The target is a DUF4129 domain-containing protein from the Asgard group.

Target sequence: MFGWAKKRKRLKKLDQLFNAAMADVRIFEQRQDYRGAVIASFGGLASIAENLINLTRAPHQTGREFGMQVAEQANISTEVMDEFLTSFEIARYTEREIGYDDYQEAVQRLDVCFRGIREQGIQEITEVTSSKKEKKPKVKTAKAAKTEVKTTKQLKTRKQLKTRR

Starting binder sequence: MRKYPVEKFELSKNKLVERAEARLEHDGKVVYLLLLKDGDKYHVQARITKDGEYEEYLIVIPDDEPKEVVQEALNIVLQ

Computed backbone of the complex, before any changes:
């Protein structure tokens, strides 16, 4: 009983984080700032990783290294994540124009990743409900309502932009 | 132009971009380079880490063999 309730709460939290991330992305979209929208979508991934799988990007870690770590831990297709991270790298580190279609493809790749995480979580709930009805340890639900990780820092980078040439 | 020994170098290409990555240690610094080809040039992100702090540079280098672009970028950020 308590095991499936905790997994169901995790799925609700995933939906909340995804919806919040997409709300931020839509703000950039409405301004026709598709570069900002793609960068914001990576922020959503980082938020989900920190809050659901307790992964925080290290200061020395590139966005790609972090994203691939997320894909490995959350069993996300590395091919799909690679494509999303490439869109992010182009938006973040190049002057290439980012149009509506580029932004839509990036967010679509991220959405595939989120659907995979969500489906895996649903399967885990179903398996627990049907195969583990008989084993229920005691659960301290008050701990689940708190951020279980006291992170010393959020995902952030300290950077100095220098353009040479 | 000084040549820096690169410890790790990878090329990759997907539908969106030709990219390369390079990594080395130099004078107690860990240097990471990301090369993204865009037309007749590379956009290069250099991230240099020492003692838990980092600096980041964005550099534009004319198209060339990826390993030559890496060396040009290293000469810019390490000298």
């Amino acid at each position: 009983m308590f095991g499936w309730a905790k997994k169901r709460k995790r799925l609700k939290k995933l939906d909340q984080l995804f919806n919040a991330a997409m709300a931020d992305v839509r703000i950039f979209e409405q301004r026709q700032d598709y570069r900002g929208a793609v960068i914001a979508s990576f922020g959503g991934l980082a938020s989900i990783a920190e809050n659901l799988i307790n992964l925080t990007r290290a200061p020395h870690q590139t966005g790609r290294e972090f994203g691939m770590q997320v894909a490995e831990q959350a069993n996300i297709s590395t091919e799909v994540m690679d494509e999303f991270l490439t869109s992010f790298e182009i938006a973040r580190y190049t002057e290439r124009e980012i149009g509506y279609d580029d932004y839509q493809e990036a967010v679509q790749r991220l959405d595939v990743c989120f659907r995979g995480i969500r489906e895996q979580g649903i399967q885990e709930i179903t398996e627990v409900t049907s195969s583990k009805k008989e084993k229920k340890p005691k659960v301290k639900t008050a701990k689940a309502a708190k951020t279980e990780v006291k992170t010393t820092k959020q995902l952030k980078t300290r950077k100095q932009l220098k353009t040479r040439r | 132009m000084r040549k820096y020994p690169v410890e790790k170098f990878e090329l990759s290409k997907n539908k969106l971009v030709e990219r390369a990555e390079a990594r080395l240690e130099h004078d107690g610094k860990v240097v990471y380079l990301l090369l993204l080809k865009d037309g007749d040039k590379y956009h290069v992100q250099a991230r240099i880490t020492k003692d838990g702090e980092y600096e980041e540079y964005l550099i534009v280098i004319p198209d060339d063999e990826p390993k030559e672009v890496v060396q040009e970028a290293l000469n810019i950020v390490l000298q």

All structures and changes in binding described here come from computer predictions of each complex, and none is measured.

The first design makes four swaps in the binder: p.Ala46Ile, p.Thr49Arg, p.Asp51Asn and p.Asp64Arg. Predicted binding is improved, and this becomes the running best. Only position 49 steadily touches the target, with arginine lying against target His60 as threonine did. The longer side chain may cover that ring better, but the binder also shifts, and no swap can be credited alone.

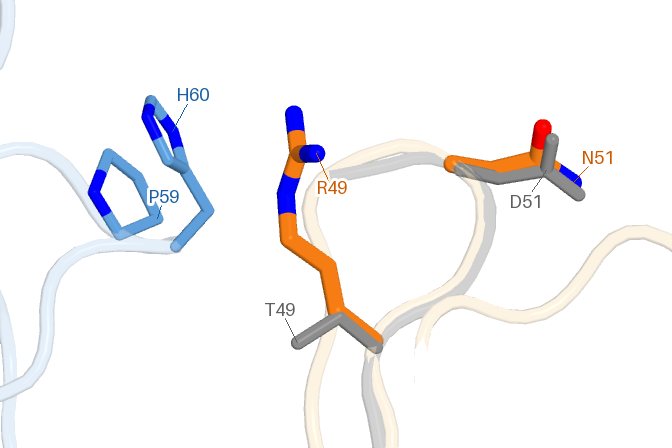
Swaps p.Thr49Arg and p.Asp51Asn with target Pro59 and His60, the old binder overlaid on the new pose (old side chains gray, new ones orange, target residues blue). Throughout, dashed lines are the polar contacts of just the one model drawn; only those that persist from model to model count as bonds in the text.

The second design adds p.Leu16Asn, p.His43Phe and p.Glu53Ser, and computed binding goes down. In a binder loop, Leu16 rests on target Thr86 and forms a backbone hydrogen bond with target Arg96, whereas asparagine only grazes Arg96. Binder Phe43 keeps the partners of the histidine, and Ser53 brushes target Pro59. The loosened loop is a plausible cause, though other contacts change as the binder moves. The swaps are dropped.

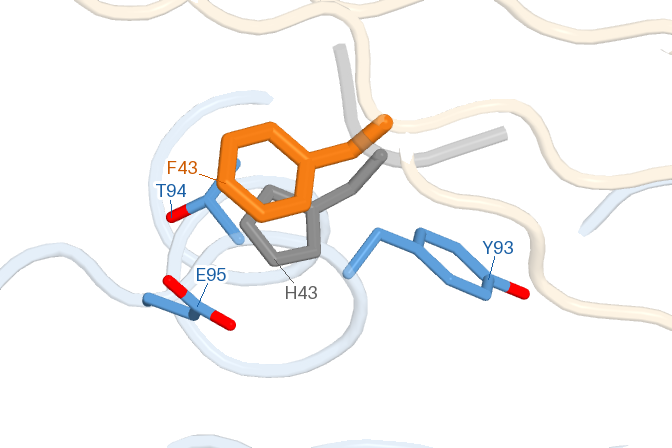
Swap p.His43Phe beside target Tyr93, Thr94 and Glu95.

Next come p.Val17Lys, p.Glu21Arg, p.Tyr54Phe and p.Glu56Lys, a combination predicted to be severely damaging. No reliable placement on the target emerges, so new contacts cannot be read. In the running best, binder Val17 meets target Ile90, and binder Glu56 lies near target Arg92. The lysines could spoil a hydrophobic pairing and bring positive charges together.

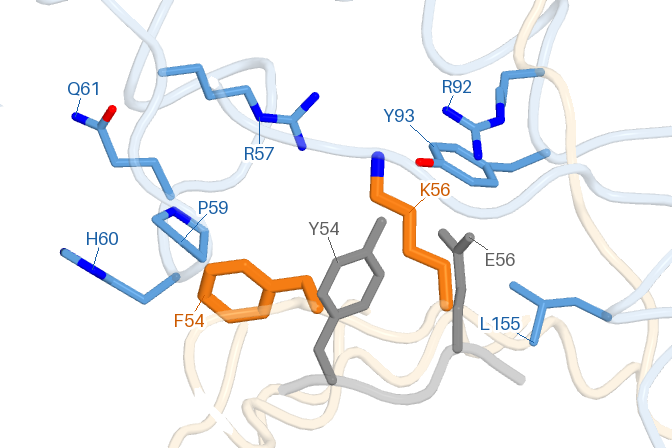
Swaps p.Tyr54Phe and p.Glu56Lys overlaid on the earlier pose, with target Pro59, His60, Arg92 and Tyr93.

With p.Lys15Leu, p.Tyr54Phe, p.Val60Ala and p.Ile76Thr, predicted binding is greatly reduced, and the binder's position is again uncertain. Beforehand, binder Lys15 sits near the similarly charged target Arg109, and binder Tyr54 just reaches target Pro59, which explains little. Binder Val60 and Ile76 have no steady target partner, so shrinking these hydrophobic residues may instead disturb the fold.

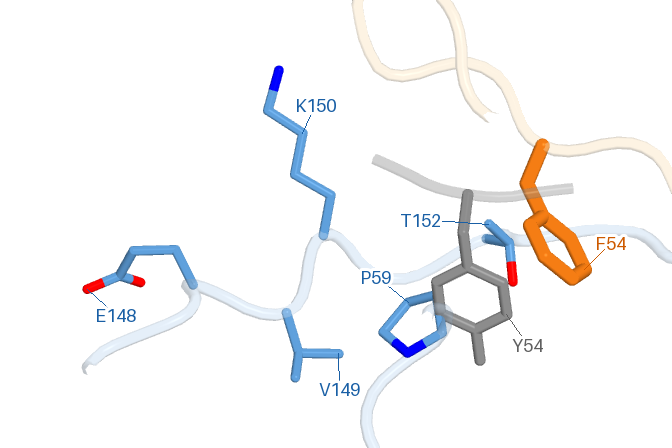
Swap p.Tyr54Phe with target Pro59, Glu148, Val149, Lys150 and Thr152.

Pairing p.Leu58Tyr with p.Val77Trp gives a much poorer predicted binder. On the binder's fifth strand, Tyr58 lies against target Tyr93 as leucine did, while Trp77 in the binder's helix gains a faint contact with target Gln160. Both side chains are bulkier and the binder shifts, but the contacts do not account for so large a loss.

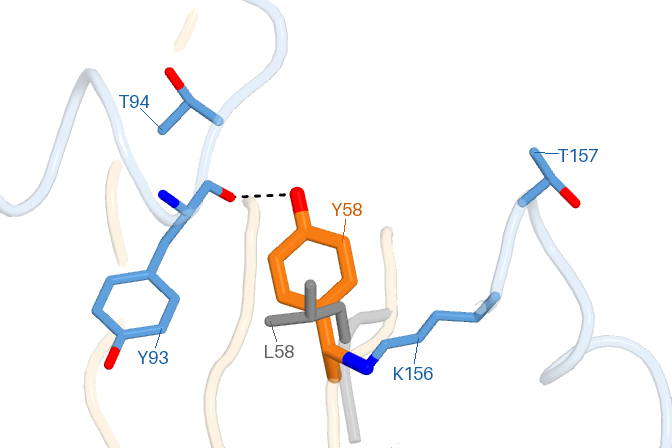
Swap p.Leu58Tyr with target Tyr93, Thr94, Lys156 and Thr157.

The sixth design carries p.Asn14Ser, p.Val17Pro and p.Gln45Ala. Computed binding goes down sharply. Binder position 14 loses its hydrogen bond to target Thr86, and position 45 loses one to target Tyr93 while still touching that residue. Binder Pro17 still meets target Ile90, but neighboring Leu16 lets go of target Thr86 and Arg96. Proline restricts the backbone and may reshape this loop, though its effect is not isolated.

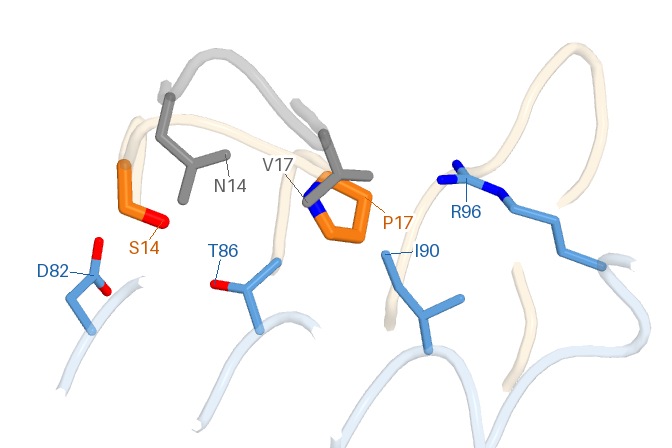
Swaps p.Val17Pro and p.Asn14Ser with target Asp82, Thr86, Ile90 and Arg96.

A design with p.Leu34Gly, p.Gln45Pro, p.Glu56Met and p.Ile76Leu is expected to be a far weaker binder. It yields no dependable complex. In the running best, binder Leu34 covers target Glu89 and Tyr93, and binder Gln45 hydrogen-bonds to that tyrosine. Glycine removes the packing side chain, and proline lacks the backbone NH used in strand pairing, so both interface and sheet may suffer.

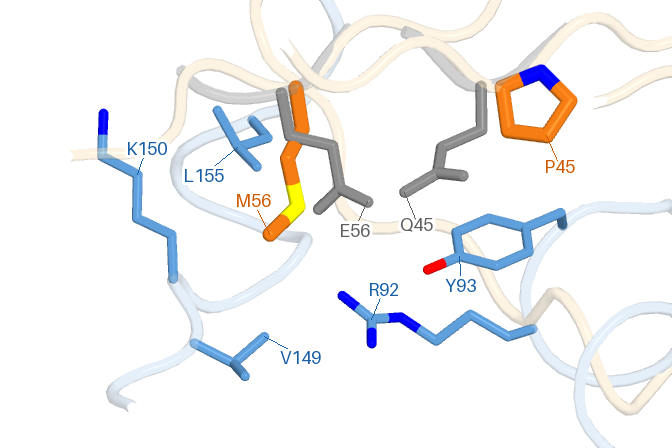
Swaps p.Glu56Met and p.Gln45Pro overlaid on the earlier pose, with target Arg92 and Tyr93.

The swaps p.Leu16Gln, p.Leu36Ser, p.Lys37Trp and p.Leu58Tyr together leave predicted binding greatly reduced, with no trustworthy placement. Binder Leu36, on the third strand, normally lies across target Glu89, Tyr93 and Thr94. A small, polar serine probably cannot fill that space, and the simultaneous change at binder Leu16 may loosen the contact with target Thr86.

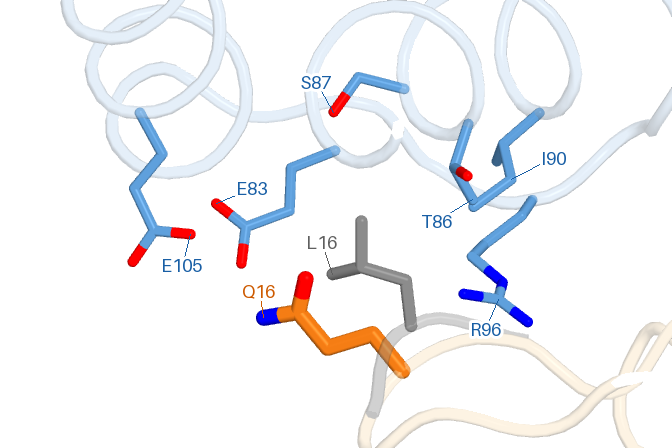
Swap p.Leu16Gln overlaid on the earlier pose, with target Thr86, Ser87, Ile90 and Arg96.

The ninth design, with p.Leu16Phe and p.Tyr57Phe, is a poorer predicted binder. Binder Phe16 retains the contact with target Thr86 and the backbone bond to target Arg96, and also reaches target Glu83. Binder position 57 trades target Lys159 for Leu161 as the pose shifts. These contacts give no clear reason for the decline; touching more of the target does not ensure a better fit.

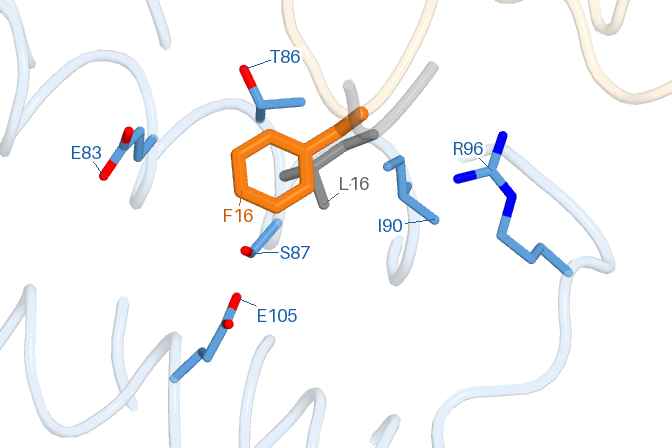
Swap p.Leu16Phe with target Glu83, Thr86, Ile90 and Arg96.

Combining p.Leu34Pro, p.Lys37Glu, p.Lys41Arg and p.Arg49Tyr is predicted to be highly damaging. The complex is too uncertain to show what becomes of binder Lys41's salt bridge to target Glu95, or binder Arg49's contact with target His60. Proline at 34 is a reasonable suspect, since it removes the leucine over target Glu89 and Tyr93 and suits a strand poorly.

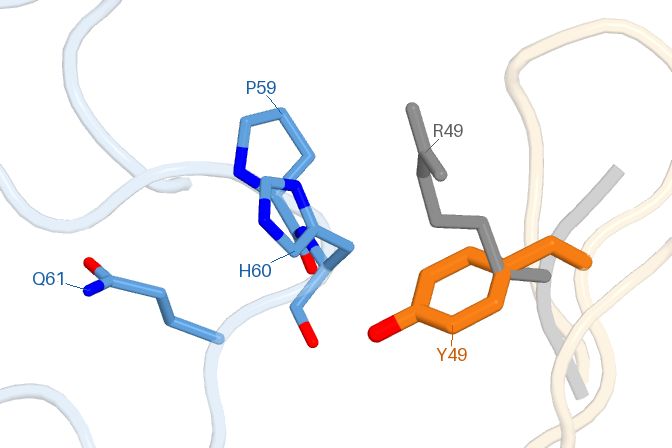
Swap p.Arg49Tyr overlaid on the earlier pose, with target Pro59, His60 and Gln61.

Under p.Leu16Gln, p.Val17Pro, p.His43Phe and p.Arg49Thr, computed binding goes down steeply. Binder Gln16 only skims target Thr86 and lacks the backbone bond to target Arg96. Binder positions 17 and 43 keep their partners, but position 49 moves from target His60 to Pro59, and binder Leu36 leaves target Thr94. Both designs containing Pro17 thus lose the backbone bond at 16, suggesting that the loop's shape matters.

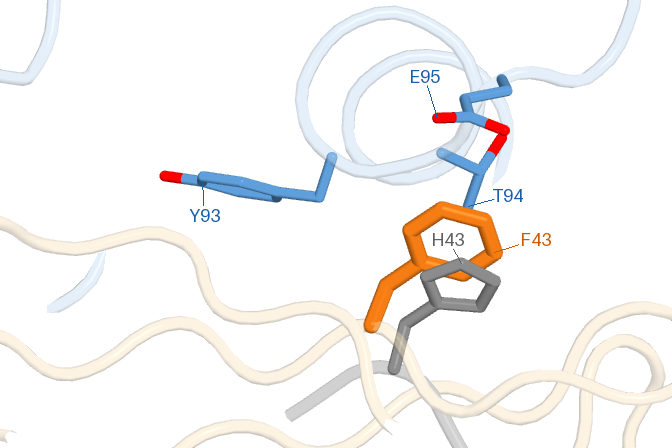
Swap p.His43Phe with target Tyr93, Thr94 and Glu95.

The twelfth design introduces p.Leu16Asn, p.Tyr32Trp, p.Arg49Gln and p.Tyr57Trp, and is expected to be a much weaker binder. Binder positions 16, 32 and 49 retain only glancing contacts with target Arg96, Thr62 and His60, respectively, and position 57 moves from target Lys159 to Lys156. A new hydrogen bond from binder Asn14 to target Asp82 apparently cannot offset this widespread loosening.

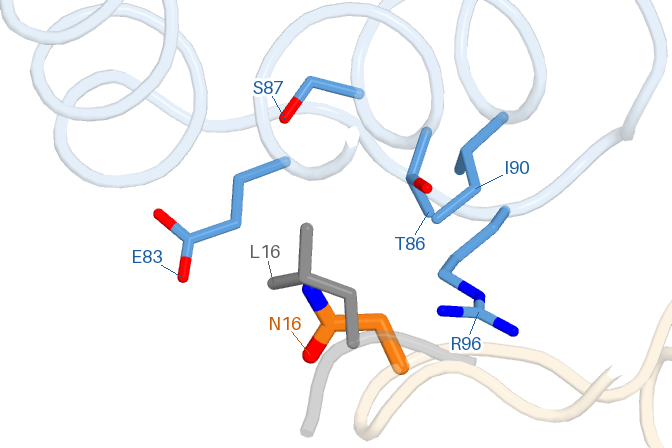
Swap p.Leu16Asn with target Thr86, Ser87, Ile90 and Arg96.

With p.Leu34Lys and p.His43Ser, predicted binding is severely reduced, and no convincing arrangement is found. Between them, binder Leu34 and His43 cover target Glu89, Tyr93, Thr94 and Glu95. Although lysine could in principle pair with Glu89, burying its charge is costly, and serine offers much less surface than a ring. Either swap could be responsible, and the first design remains the running best.

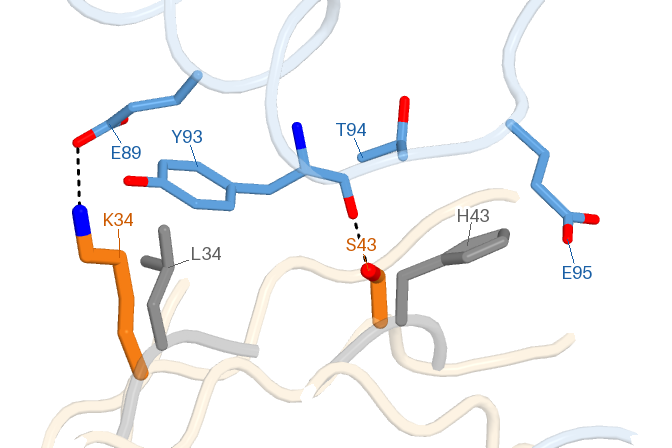
Swaps p.His43Ser and p.Leu34Lys with target Glu89, Tyr93, Thr94 and Glu95.

The next design pairs p.Gln45Ala with p.Glu53Ser. Computed binding goes up, and both swaps join the running best. Binder Ala45 gives up the hydrogen bond to target Tyr93 but stays against it. Binder Glu56 now settles onto that tyrosine as His43 leaves it, and binder Ser53 lightly touches target Gln154 and Leu155. The smaller residue at 45 may let its neighbors repack. Each swap appeared earlier in a losing design, so a group's result is no verdict on each member.

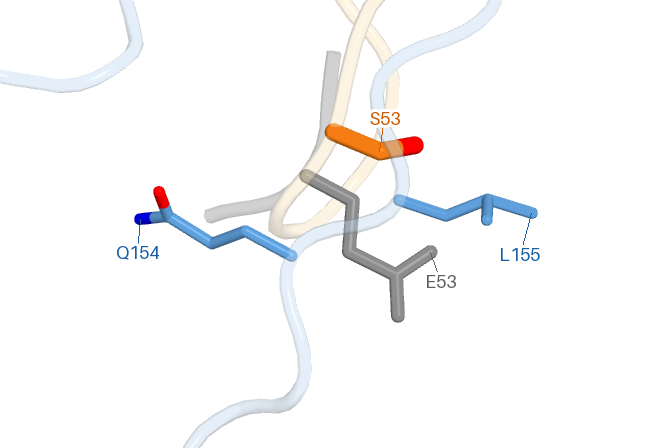
Swap p.Glu53Ser with target Gln154 and Leu155.

Adding p.Val30Ser, p.His43Phe and p.Lys67Glu makes a better predicted binder, and all three are carried forward. Binder Phe43 keeps histidine's contacts with target Thr94 and Glu95 and regains target Tyr93, which may suit its more hydrophobic ring. Elsewhere, a salt bridge forms between binder Arg23 and target Glu65, while one between binder Glu21 and target Arg64 disappears. Binder positions 30 and 67 make no steady target contact, but could contribute indirectly.

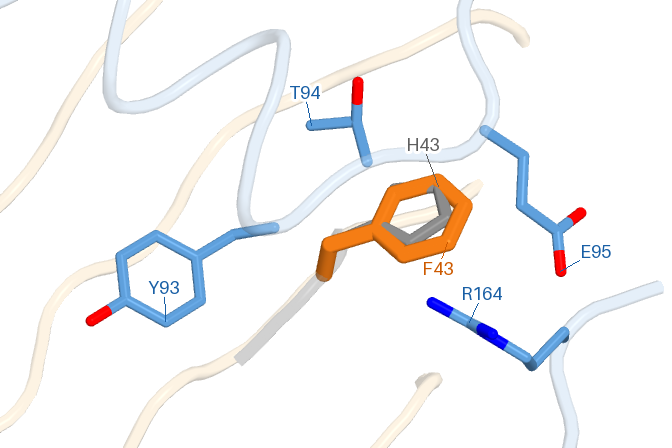
Swap p.His43Phe with target Tyr93, Thr94, Glu95 and Arg164.

The set p.Lys3Leu, p.Lys50Glu and p.Ile59Leu is predicted to be very damaging and is dropped. The binder can no longer be placed reliably. The old contacts offer little explanation, since only binder Ile59 reaches the target, faintly, at Lys162.

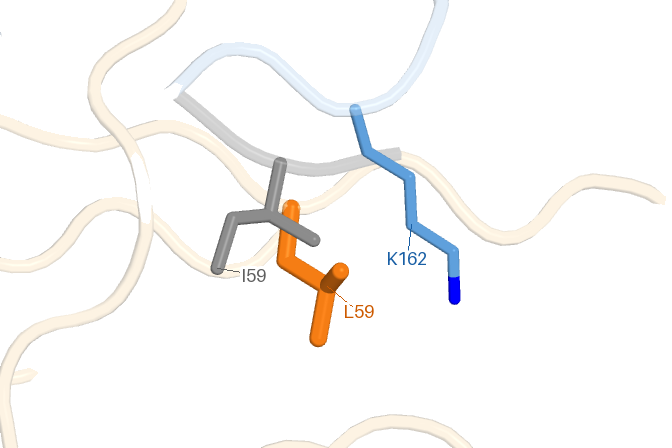
Swap p.Ile59Leu overlaid on the earlier pose, with target Lys162.

The overall best is the fifteenth design, a far better predicted binder than the start, with a confidently modelled interface. It carries p.Val30Ser, p.His43Phe, p.Gln45Ala, p.Ala46Ile, p.Thr49Arg, p.Asp51Asn, p.Glu53Ser, p.Asp64Arg and p.Lys67Glu.

Final binder sequence: MRKYPVEKFELSKNKLVERAEARLEHDGKSVYLLLLKDGDKYFVAIRIRKNGSYEEYLIVIPDREPEEVVQEALNIVLQ

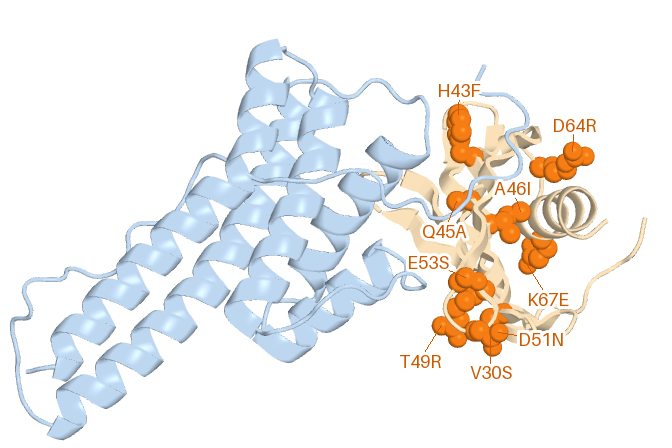
The whole final complex, with the target pale blue, the binder pale orange and side chains that differ from the start as orange spheres.

The predictions favor a binder sheet that presents nonpolar side chains to the target stretch from Glu89 to Glu95, centered on Tyr93. Leucines at binder positions 34, 36 and 58, phenylalanine at 43 and a small alanine at 45 supply that surface. Beside it, binder Leu16 and Val17 cover target Thr86 and Ile90, with a backbone bond from position 16 to target Arg96.

Around this patch, the favored design uses polar partners. Binder Arg19, Arg23, Asp38 and Glu56 form salt bridges with target Glu89, Glu65, Arg96 and Arg92, respectively. Binder Tyr32, Arg47, Arg49 and Tyr54 hold the target loop from Pro59 to Thr62.

The predictions disfavor designs that replace binder Leu16 or Arg49, put proline or glycine in the contacting strands, or bring lysine or serine into the nonpolar patch. Because the swaps always come in groups, these preferences for individual positions remain inferences.